# What a minibinder needs to hold ferrous iron transport protein A

The target is ferrous iron transport protein A from a Clostridia bacterium, possibly a single domain of it.

Target sequence: MSINLALKYERPVRSSVYHAPNNKNYVVRDVPNISLLKSLGIRKNSQVYKKRTYRLGGPVLLVVDAREIALGKDIAEQIIVEEA

Starting minibinder, the first parent sequence: EEEEEEEELEVIIEKNLSDKQKEKIIEKWPSGAIAIDNGKLILFVPGAEIRRAAKESGKSPEEVVREWVEEQLEEEQ

Co-folded model of the target and the binder:
Amino acid sequence: MSINLALKYERPVRSSVYHAPNNKNYVVRDVPNISLLKSLGIRKNSQVYKKRTYRLGGPVLLVVDAREIALGKDIAEQIIVEEA
Amino acid sequence: EEEEEEEELEVIIEKNLSDKQKEKIIEKWPSGAIAIDNGKLILFVPGAEIRRAAKESGKSPEEVVREWVEEQLEEEQ
């Protein structure tokens, strides 16, 4: 089996949104039990766009429901996403 | 008795900030989250710490947060 065939059948990759590649759309698969996230529209099955992670342990910049949201590293590491 | 009264305080920064200014605030935000809505920052802060500071200074919690923001924007450029 060639490497090309393996890449063709990639499984959905789950990672924290903090570690996920920039400039992509994601679907949220798990969130911590923090009411703040619900208020921001971030919950299971939400769609989010990740713009970037700031350097040196900085926050993650997302777009949710057409507005930008910055989440601190501690929170962003707990949000599990898959590519949309 | 439980003191689990964790009220999230929403503070809207009505002032239009440049992208550079917004990044400074976002980068230094100590905890919680920031929403950017139509160019305005909405800061989500733990209420207990801010209420204590507000009480000590005689200012509203919102004033305390806004002063912090202004302090972060205080720079050479």

Every structure and every verdict on binding below is computed by structure prediction; none has been measured.

## Aspartate in place of Glu27, alanine in place of Gly32, glutamate in place of Asp37

In the parent sequence, Glu27 on helix 1 only grazes the target's Pro59. Gly32, in the loop before strand 2, pairs backbone to backbone with the target's Gly72, and Asp37 on strand 2 rests against the target's Arg67.

The mutant comes out level in the prediction, so the parent sequence stays. Asp27 forms a salt bridge with the target's Arg55, and Glu37 forms one with Arg67. Ala32 loses the backbone hydrogen bond and makes only light contacts. The new charge pairs may simply offset that loss.

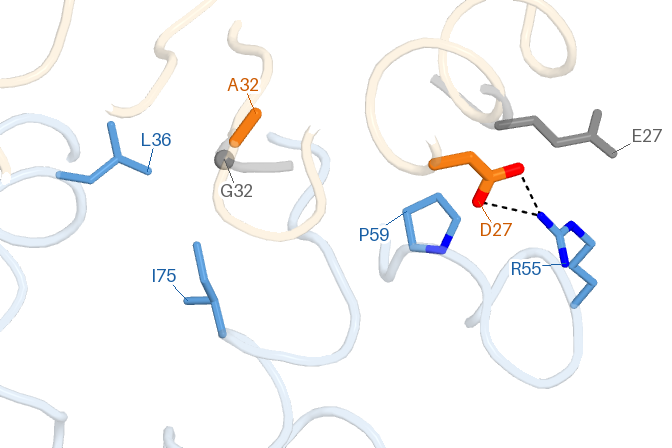
Close-up of aspartate in place of Glu27 and alanine in place of Gly32, with the old side chains gray, the new ones orange and the target's Leu36, Arg55, Pro59 and Ile75 blue. Each close-up shows one of several predicted models, with close polar atoms joined by dashes; some don't hold up in repeat predictions, and the text doesn't count them.

## Valine in place of Ile34, valine in place of Ile36, phenylalanine in place of Asp37

All three residues sit on strand 2. Ile34 and Ile36 form backbone hydrogen bonds with the target's Ala70 and Glu68, and Ile36 also lies against Glu68. Asp37 touches the target's Arg67.

In the prediction this mutant comes out behind, and none of its changes is kept. Its modelled pose is too uncertain for new contacts to be read, so the contacts cannot say which change matters.

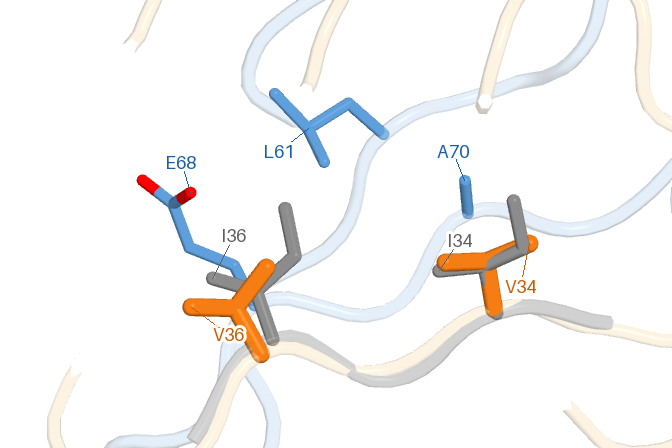
Valine in place of Ile34 and of Ile36, shown with the target's Leu61, Glu68 and Ala70.

## Phenylalanine in place of Glu8, phenylalanine in place of Ile26, leucine in place of Ala35

Glu8, in a loop, leans on the target's Leu36. Ile26 on helix 1 sits against the target's Tyr54, and Ala35 on strand 2 has only slight contact with Arg67, Glu68 and Ile69.

This one comes out far ahead in the prediction, and all three changes carry forward into a new parent sequence. Phe8 now covers the target's Ile34 and Leu36, Phe26 reaches Pro59, Ala70, Leu71 and Gly72, and Leu35 lies on Arg67 and Ile69. The likely reason is more nonpolar surface against a largely nonpolar site, though the three changes share the credit.

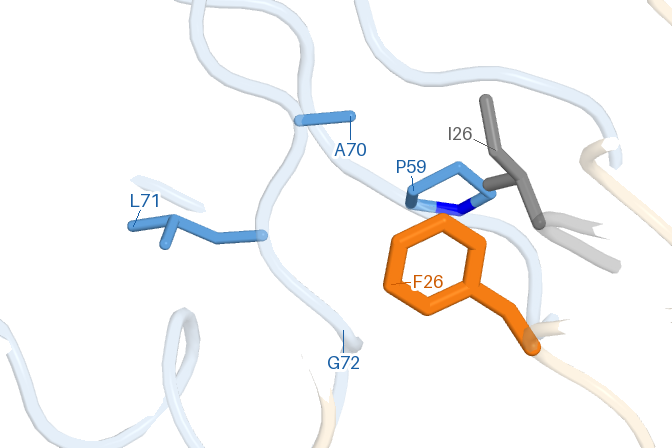
Phenylalanine in place of Ile26, with the old binder laid onto the new pose and the target's Pro59, Ala70, Leu71 and Gly72 drawn.

## Tyrosine in place of Glu23, lysine in place of Ser31, glutamate in place of Leu35

Glu23 on helix 1 touches the target's Tyr54 and Arg55 and forms a salt bridge with Arg55. Ser31, in the loop after that helix, hydrogen-bonds to the target's Asp74. Leu35 lies on Arg67 and Ile69.

The prediction has the mutant coming out behind, and the parent sequence stands. Tyr23 hydrogen-bonds to the backbone of the target's Leu56 and touches Gly58, Lys31 rests on Asp74, and Glu35 gains a salt bridge with Arg67. Losing the charge pair between Glu23 and Arg55 may outweigh these gains, but the changes are not separated.

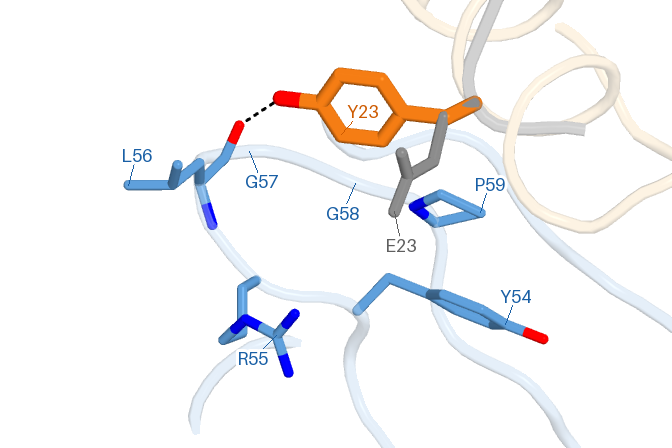
Tyrosine in place of Glu23, near the target's Tyr54, Arg55, Leu56, Gly57, Gly58 and Pro59.

## Arginine in place of Lys22, phenylalanine in place of Ser31, methionine in place of Phe44

Lys22 on helix 1 brushes the target's Tyr54. Ser31 holds its hydrogen bond to Asp74, and Phe44 on strand 3 covers the target's Leu36 and Leu40.

Here the mutant comes out far behind in the prediction, and nothing is carried forward. Arg22 finds no lasting contact, Phe31 merely skims the target's Gly72, and Met44 keeps Leu36 but loses Leu40. One plausible cost is at position 31, where a phenylalanine side chain cannot replace serine's hydrogen bond.

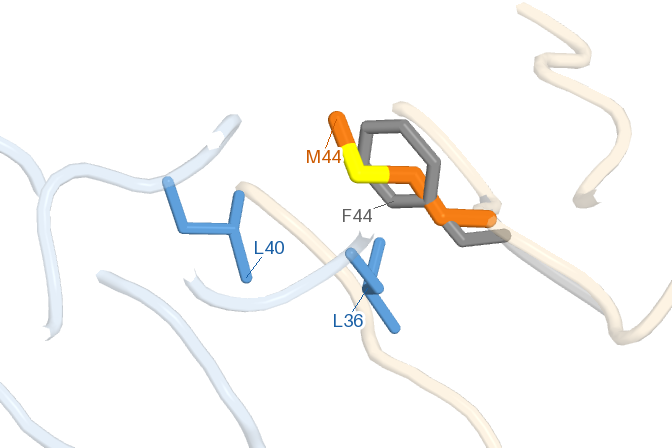
Methionine in place of Phe44, beside the target's Leu36 and Leu40.

## Tyrosine in place of Lys22, leucine in place of Glu23, glutamate in place of Ala33, isoleucine in place of Phe44

On helix 1, Lys22 brushes the target's Tyr54 while Glu23 pairs with Arg55. Ala33 on strand 2 sits lightly among the target's Leu36, Leu40, Ala70 and Leu71, and Phe44 covers Leu36 and Leu40.

Far behind is where this mutant comes out in the prediction, and the parent sequence is retained. No reliable pose emerges to show new contacts. Glu33 would place a charge among nonpolar target residues, which may contribute.

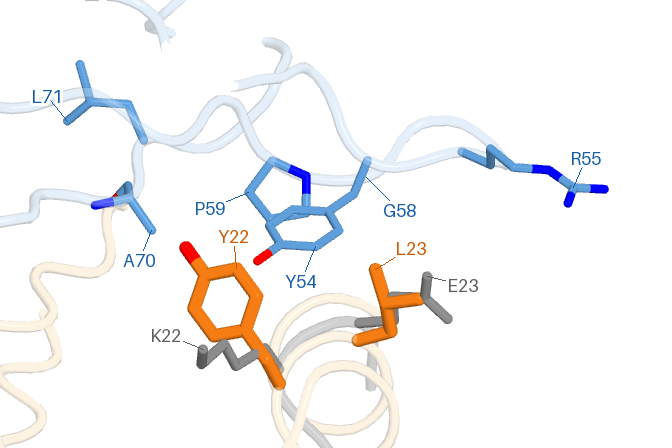
Tyrosine in place of Lys22 and leucine in place of Glu23, with the target's Tyr54, Arg55, Gly58, Pro59, Ala70 and Leu71.

## Lysine in place of Ser31, glutamate in place of Leu35, isoleucine in place of Phe44

The first two changes have appeared before, alongside tyrosine at position 23. In the parent sequence, Ser31 hydrogen-bonds to the target's Asp74, Leu35 lies on Arg67 and Ile69, and Phe44 covers Leu36 and Leu40.

Once more the mutant comes out far behind in the prediction, and it is set aside. The pose is again unclear. Isoleucine lacks phenylalanine's aromatic ring, which may weaken the fit at position 44, but the contacts cannot confirm it.

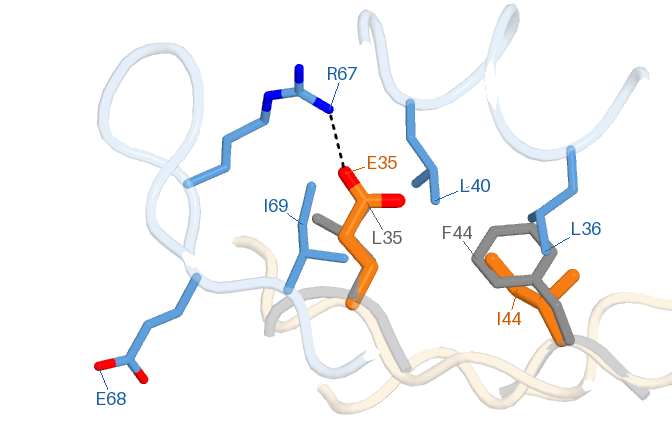
Glutamate in place of Leu35 and isoleucine in place of Phe44, with the target's Leu36, Leu40, Arg67, Glu68 and Ile69.

## Arginine in place of Pro30, valine in place of Ile34, glutamine in place of Leu35, valine in place of Ile36

Pro30, in the loop, forms backbone hydrogen bonds with the target's Lys73 and Asp74. Ile34 and Ile36 pair through their backbones with Ala70 and Glu68, and Leu35 between them lies on Arg67 and Ile69.

The two sequences come out even in the prediction, so the parent sequence remains. Arg30 trades its old contacts for the target's Gly57. Gln35 hydrogen-bonds to Arg67 and touches Leu40 and Ile69. Both valines keep the backbone pairing, probably because it depends little on which of these similar side chains is present.

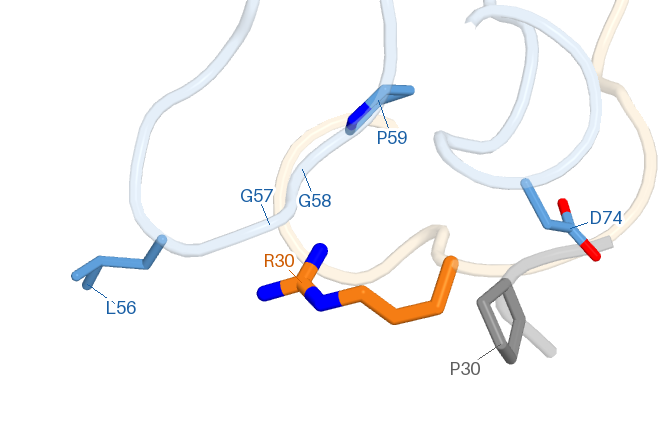
Arginine in place of Pro30, near the target's Leu56, Gly57, Gly58, Pro59 and Asp74.

## Asparagine in place of Glu2, isoleucine in place of Lys22, glutamate in place of Asp37, proline in place of Val45

Only Lys22 meets the target here, with a light touch on Tyr54. Glu2 and Val45, in loops, and Asp37, at this stage, have no lasting contact.

The mutant comes out ahead in the prediction, and its four changes join the parent sequence. Ile22 now rests on Tyr54, where a nonpolar side chain plausibly suits the aromatic ring. Glu23 gains a hydrogen bond to the backbone of the target's Arg55, while Ser31 loses its bond to Asp74. The other three new residues still touch nothing steadily, so contacts explain only part of the result.

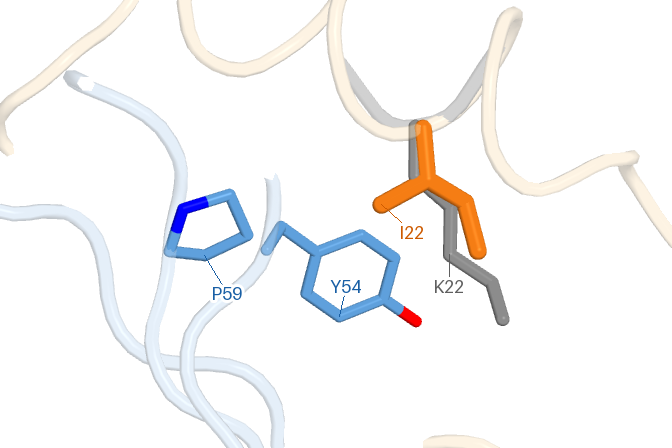
Isoleucine in place of Lys22, beside the target's Tyr54 and Pro59.

## Valine in place of Phe26, lysine in place of Glu27, arginine in place of Gln72

Phe26 on helix 1 covers the target's Pro59, Ala70, Leu71 and Gly72. Its neighbour Glu27 has no steady contact, nor does Gln72 on helix 3.

Again the prediction has the mutant coming out ahead, and all three changes are carried forward. Val26 and Lys27 both settle on the target's Tyr54, Glu23 hydrogen-bonds to the same tyrosine, and Ser31 recovers its bond to Asp74. Against that, Asp19 loses its salt bridge with Arg52, and Ile22 leaves Tyr54. Lysine's long chain may suit the aromatic ring, but Arg72 touches nothing, and the contacts do not settle where the gain arises.

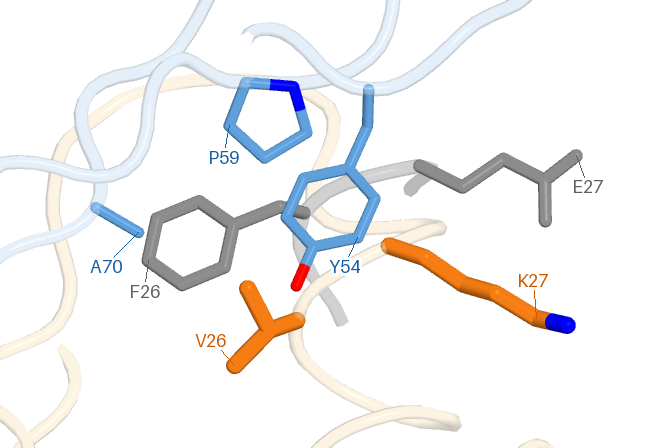
Valine in place of Phe26 and lysine in place of Glu27, with the old binder laid onto the new pose and the target's Tyr54, Pro59 and Ala70 drawn.

## Leucine in place of Glu5, glycine in place of Ala33, threonine in place of Ile34, valine in place of Leu35

Glu5, in a loop, is free of the target. On strand 2, Ala33 lightly meets Leu36, Leu40, Ala70 and Leu71, Ile34 pairs with the backbone of Ala70, and Leu35 lies on Arg67.

In the prediction the mutant comes out far behind, leaving the parent sequence unchanged. The pose cannot be trusted for contacts. Glycine is more flexible than alanine and could loosen the strand, though three neighbouring changes make this hard to judge.

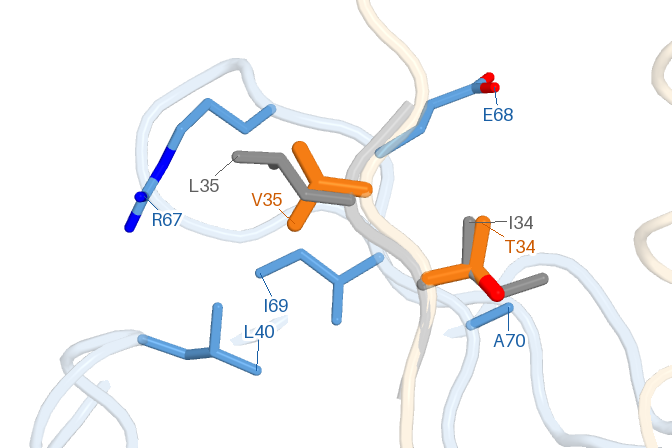
Threonine in place of Ile34 and valine in place of Leu35, with the target's Leu40, Arg67, Glu68, Ile69 and Ala70.

## Lysine in place of Glu23, glutamine in place of Lys27, lysine in place of Leu35, tyrosine in place of Phe44

Glu23 hydrogen-bonds to the target's Tyr54, which Lys27 also touches. Leu35 lies on Arg67, and Phe44 on Leu36.

This mutant also comes out far behind in the prediction, and is dropped. Lys23 and Gln27 still touch Tyr54, but the hydrogen bond from position 23 is gone. Tyr44 reaches both Leu36 and Leu40, while Phe8 loses Ile34 and Ile75. Lys35 sits close to Arg67, and repulsion between the two positive charges is a likely part of the cost.

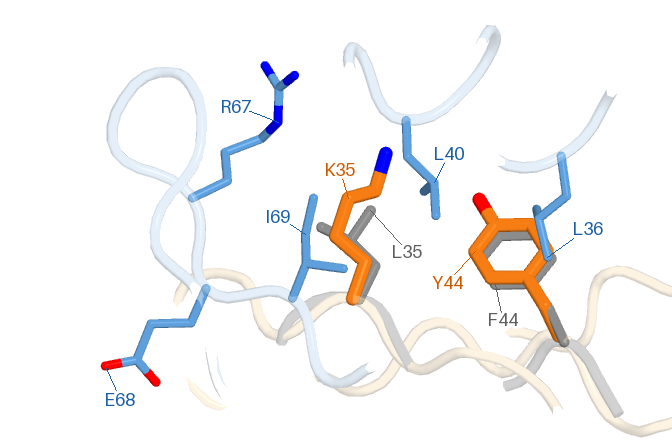
Lysine in place of Leu35 and tyrosine in place of Phe44, with the target's Leu36, Leu40, Arg67, Glu68 and Ile69.

## Phenylalanine in place of Trp29, glycine in place of Ala33, aspartate in place of Leu35, tryptophan in place of Phe44

Trp29, in the loop after helix 1, has slight contact with the target's Pro59 and Gly72. Ala33, Leu35 and Phe44 keep their places against Leu36, Leu40, Arg67, Ala70 and Leu71.

The result comes out far behind in the prediction, and the parent sequence holds. With no dependable pose, the new contacts are unknown. Tryptophan is bulkier than phenylalanine and may not fit at position 44, but any of the four changes could be responsible.

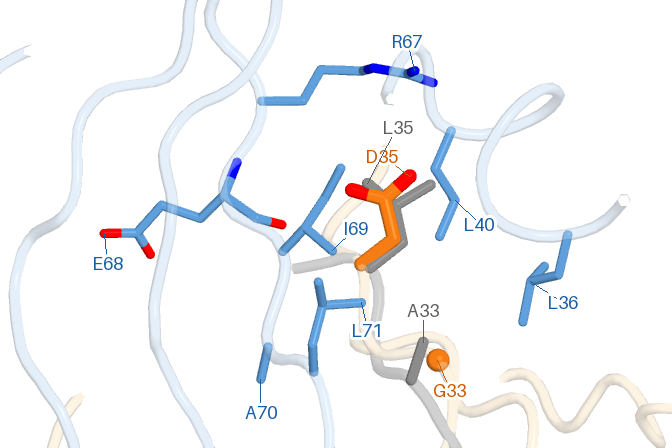
Glycine in place of Ala33 and aspartate in place of Leu35, the mutant laid onto the earlier design's pose, with the target's Leu36, Leu40, Arg67, Glu68, Ile69, Ala70 and Leu71.

## Lysine in place of Glu5, tyrosine in place of Phe8, leucine in place of Ala33

Glu5 has no steady contact. Phe8 covers the target's Ile34, Leu36 and Ile75, and Ala33 lightly meets Leu36, Leu40, Ala70 and Leu71.

The prediction places the mutant far behind, so it comes out as no replacement for the parent sequence. Tyr8 keeps Ile34 and Leu36 but loses Ile75, and Ser31 loses its bond to Asp74. Leu33 gains firmer contact with Leu36, Leu40 and Leu71, yet this does not rescue the mutant; the larger side chain may crowd a tight spot.

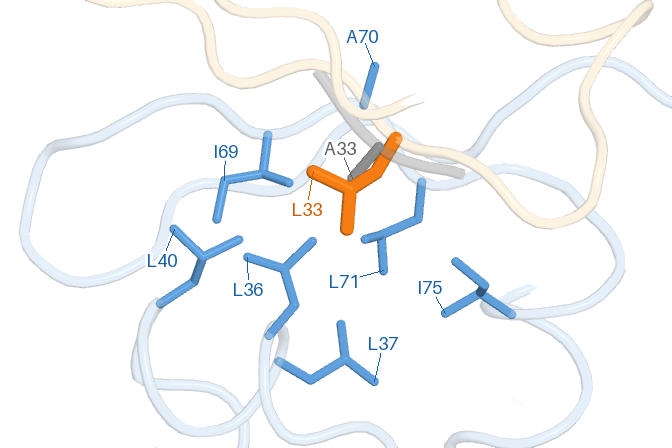
Leucine in place of Ala33, with the target's Leu36, Leu37, Leu40, Ile69, Ala70, Leu71 and Ile75.

## Glutamate in place of Phe8, isoleucine in place of Leu9, glutamate in place of Lys27

Phe8 covers the target's Ile34, Leu36 and Ile75. Its neighbour Leu9 does not steadily touch the target, and Lys27 rests on Tyr54.

The mutant comes out far behind in the prediction, and the parent sequence is kept. Glu8 hydrogen-bonds to the target's Ser35 and to the backbone of Leu36, but no longer covers Ile34 or Ile75. Glu27 still touches Tyr54, and Glu23 gains a salt bridge with Arg52. A charged side chain probably suits the nonpolar surface beneath position 8 poorly.

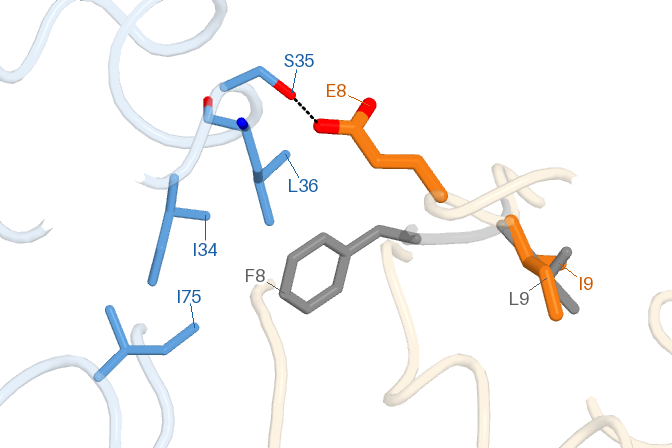
Glutamate in place of Phe8 and isoleucine in place of Leu9, near the target's Ile34, Ser35, Leu36 and Ile75.

## Glutamine in place of Glu3, glutamate in place of Val26, glutamine in place of Lys27, tyrosine in place of Phe44

Glu3, in a loop, grazes the target's Asn33. Val26 and Lys27 rest on Tyr54, and Phe44 on Leu36.

By a wide margin the mutant comes out behind in the prediction, and no change is adopted. Gln27 and Tyr44 keep their predecessors' contacts, and Gln3 has none that lasts. Glu26 hydrogen-bonds to Tyr54, but Glu23 loses its own bond there. Glu26 also lies close to the target's Glu68, so repulsion between like charges may contribute.

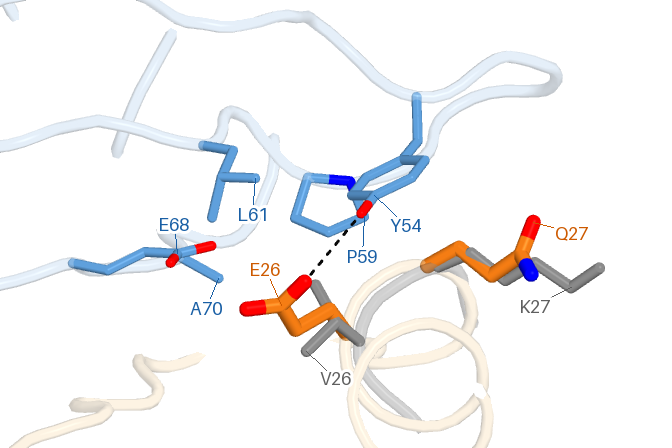
Glutamate in place of Val26 and glutamine in place of Lys27, with the target's Tyr54, Pro59, Leu61, Glu68 and Ala70.

## Glutamine in place of Glu5, proline in place of Glu23, phenylalanine in place of Val26, valine in place of Phe44

This combination returns phenylalanine to position 26. In the parent sequence, Glu23 hydrogen-bonds to the target's Tyr54, Val26 rests on it, Phe44 lies on Leu36, and Glu5 touches nothing steadily.

The mutant comes out far behind in the prediction, and the parent sequence survives intact. The binder shifts on the target. Phe26 again covers Pro59, Ala70, Leu71 and Gly72, and Asp19 regains its salt bridge with Arg52, but Pro23 has no hydrogen bond to Tyr54 and Lys27 loses that tyrosine. Proline tends to disrupt helices, a likely problem on helix 1.

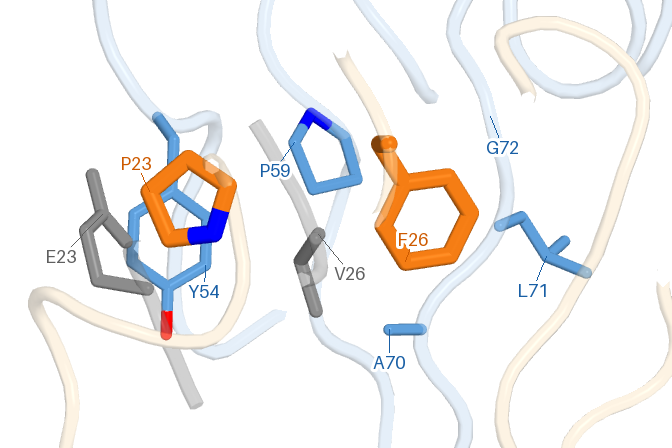
Proline in place of Glu23 and phenylalanine in place of Val26, with the old binder laid onto the new pose and the target's Tyr54, Pro59, Ala70, Leu71 and Gly72 drawn.

## Glutamate in place of Phe8, serine in place of Leu35, glutamate in place of Ser60

Glutamate returns to position 8 with different partners. Phe8 covers the target's Ile34, Leu36 and Ile75, Leu35 lies on Arg67, and Ser60, in a distant loop, has no steady contact.

In the prediction it comes out far behind, and the parent sequence is not replaced. Glu8 makes the same hydrogen bonds to Ser35 and the backbone of Leu36 as before, again without covering Ile34 or Ile75. Ser35 barely reaches Glu68, and Glu60 stays clear of the target. Lost nonpolar contact at positions 8 and 35 is the likeliest cause.

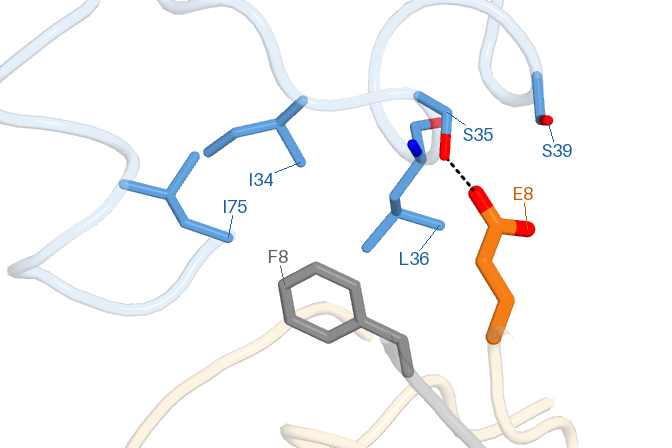
Glutamate in place of Phe8, with the target's Ile34, Ser35, Leu36, Ser39 and Ile75.

## The best sequence

The overall best is the mutant that brought in Val26, Lys27 and Arg72, on top of Phe8 and Leu35 and then Asn2, Ile22, Glu37 and Pro45. It comes out far ahead of the starting minibinder in the prediction, with a confidently modelled interface.

Final sequence: ENEEEEEFLEVIIEKNLSDKQIEKIVKKWPSGAILIENGKLILFPPGAEIRRAAKESGKSPEEVVREWVEERLEEEQ

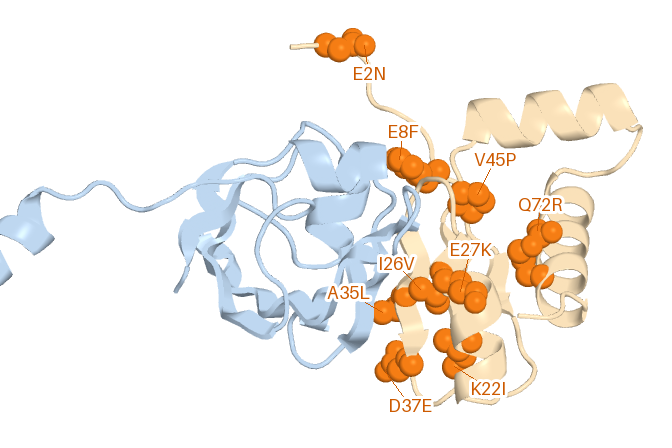
The whole final complex, with the target pale blue, the binder pale orange and the side chains that differ from the start shown as orange spheres.

## What this target wants from a binder

The predictions favor a nonpolar aromatic at binder positions 8 and 44, facing the target's Leu36 and its neighbours. Glutamate at 8 falls far behind in two different combinations, and tyrosine there fares no better. At 44, methionine, isoleucine, valine, tyrosine and tryptophan all appear only in mutants that fall far behind, though always with other changes.

On strand 2, the backbone pairing of positions 34 and 36 with Ala70 and Glu68 is worth preserving. Isoleucine serves at both; valine can keep the pairing, but its record is mixed. Position 35 favors leucine over charged residues, while glutamine has come out level in one combination. Position 33 is best left as alanine, since glycine, leucine and glutamate all sit in failing mutants.

Around the target's Tyr54, keep Glu23, with valine at 26 and lysine at 27. Phenylalanine at 26 belongs to one strong gain, but valine belongs to the later, better sequence. Ser31 is worth keeping for its bond to Asp74, as lysine and phenylalanine there have only lost ground in company.

Above all, avoid placing charge on the nonpolar patch around Leu36, positive charge beside Arg67, negative charge beside Glu68, or proline within helix 1. Because nearly every change was tried in company, these are leanings for the next design, not rules.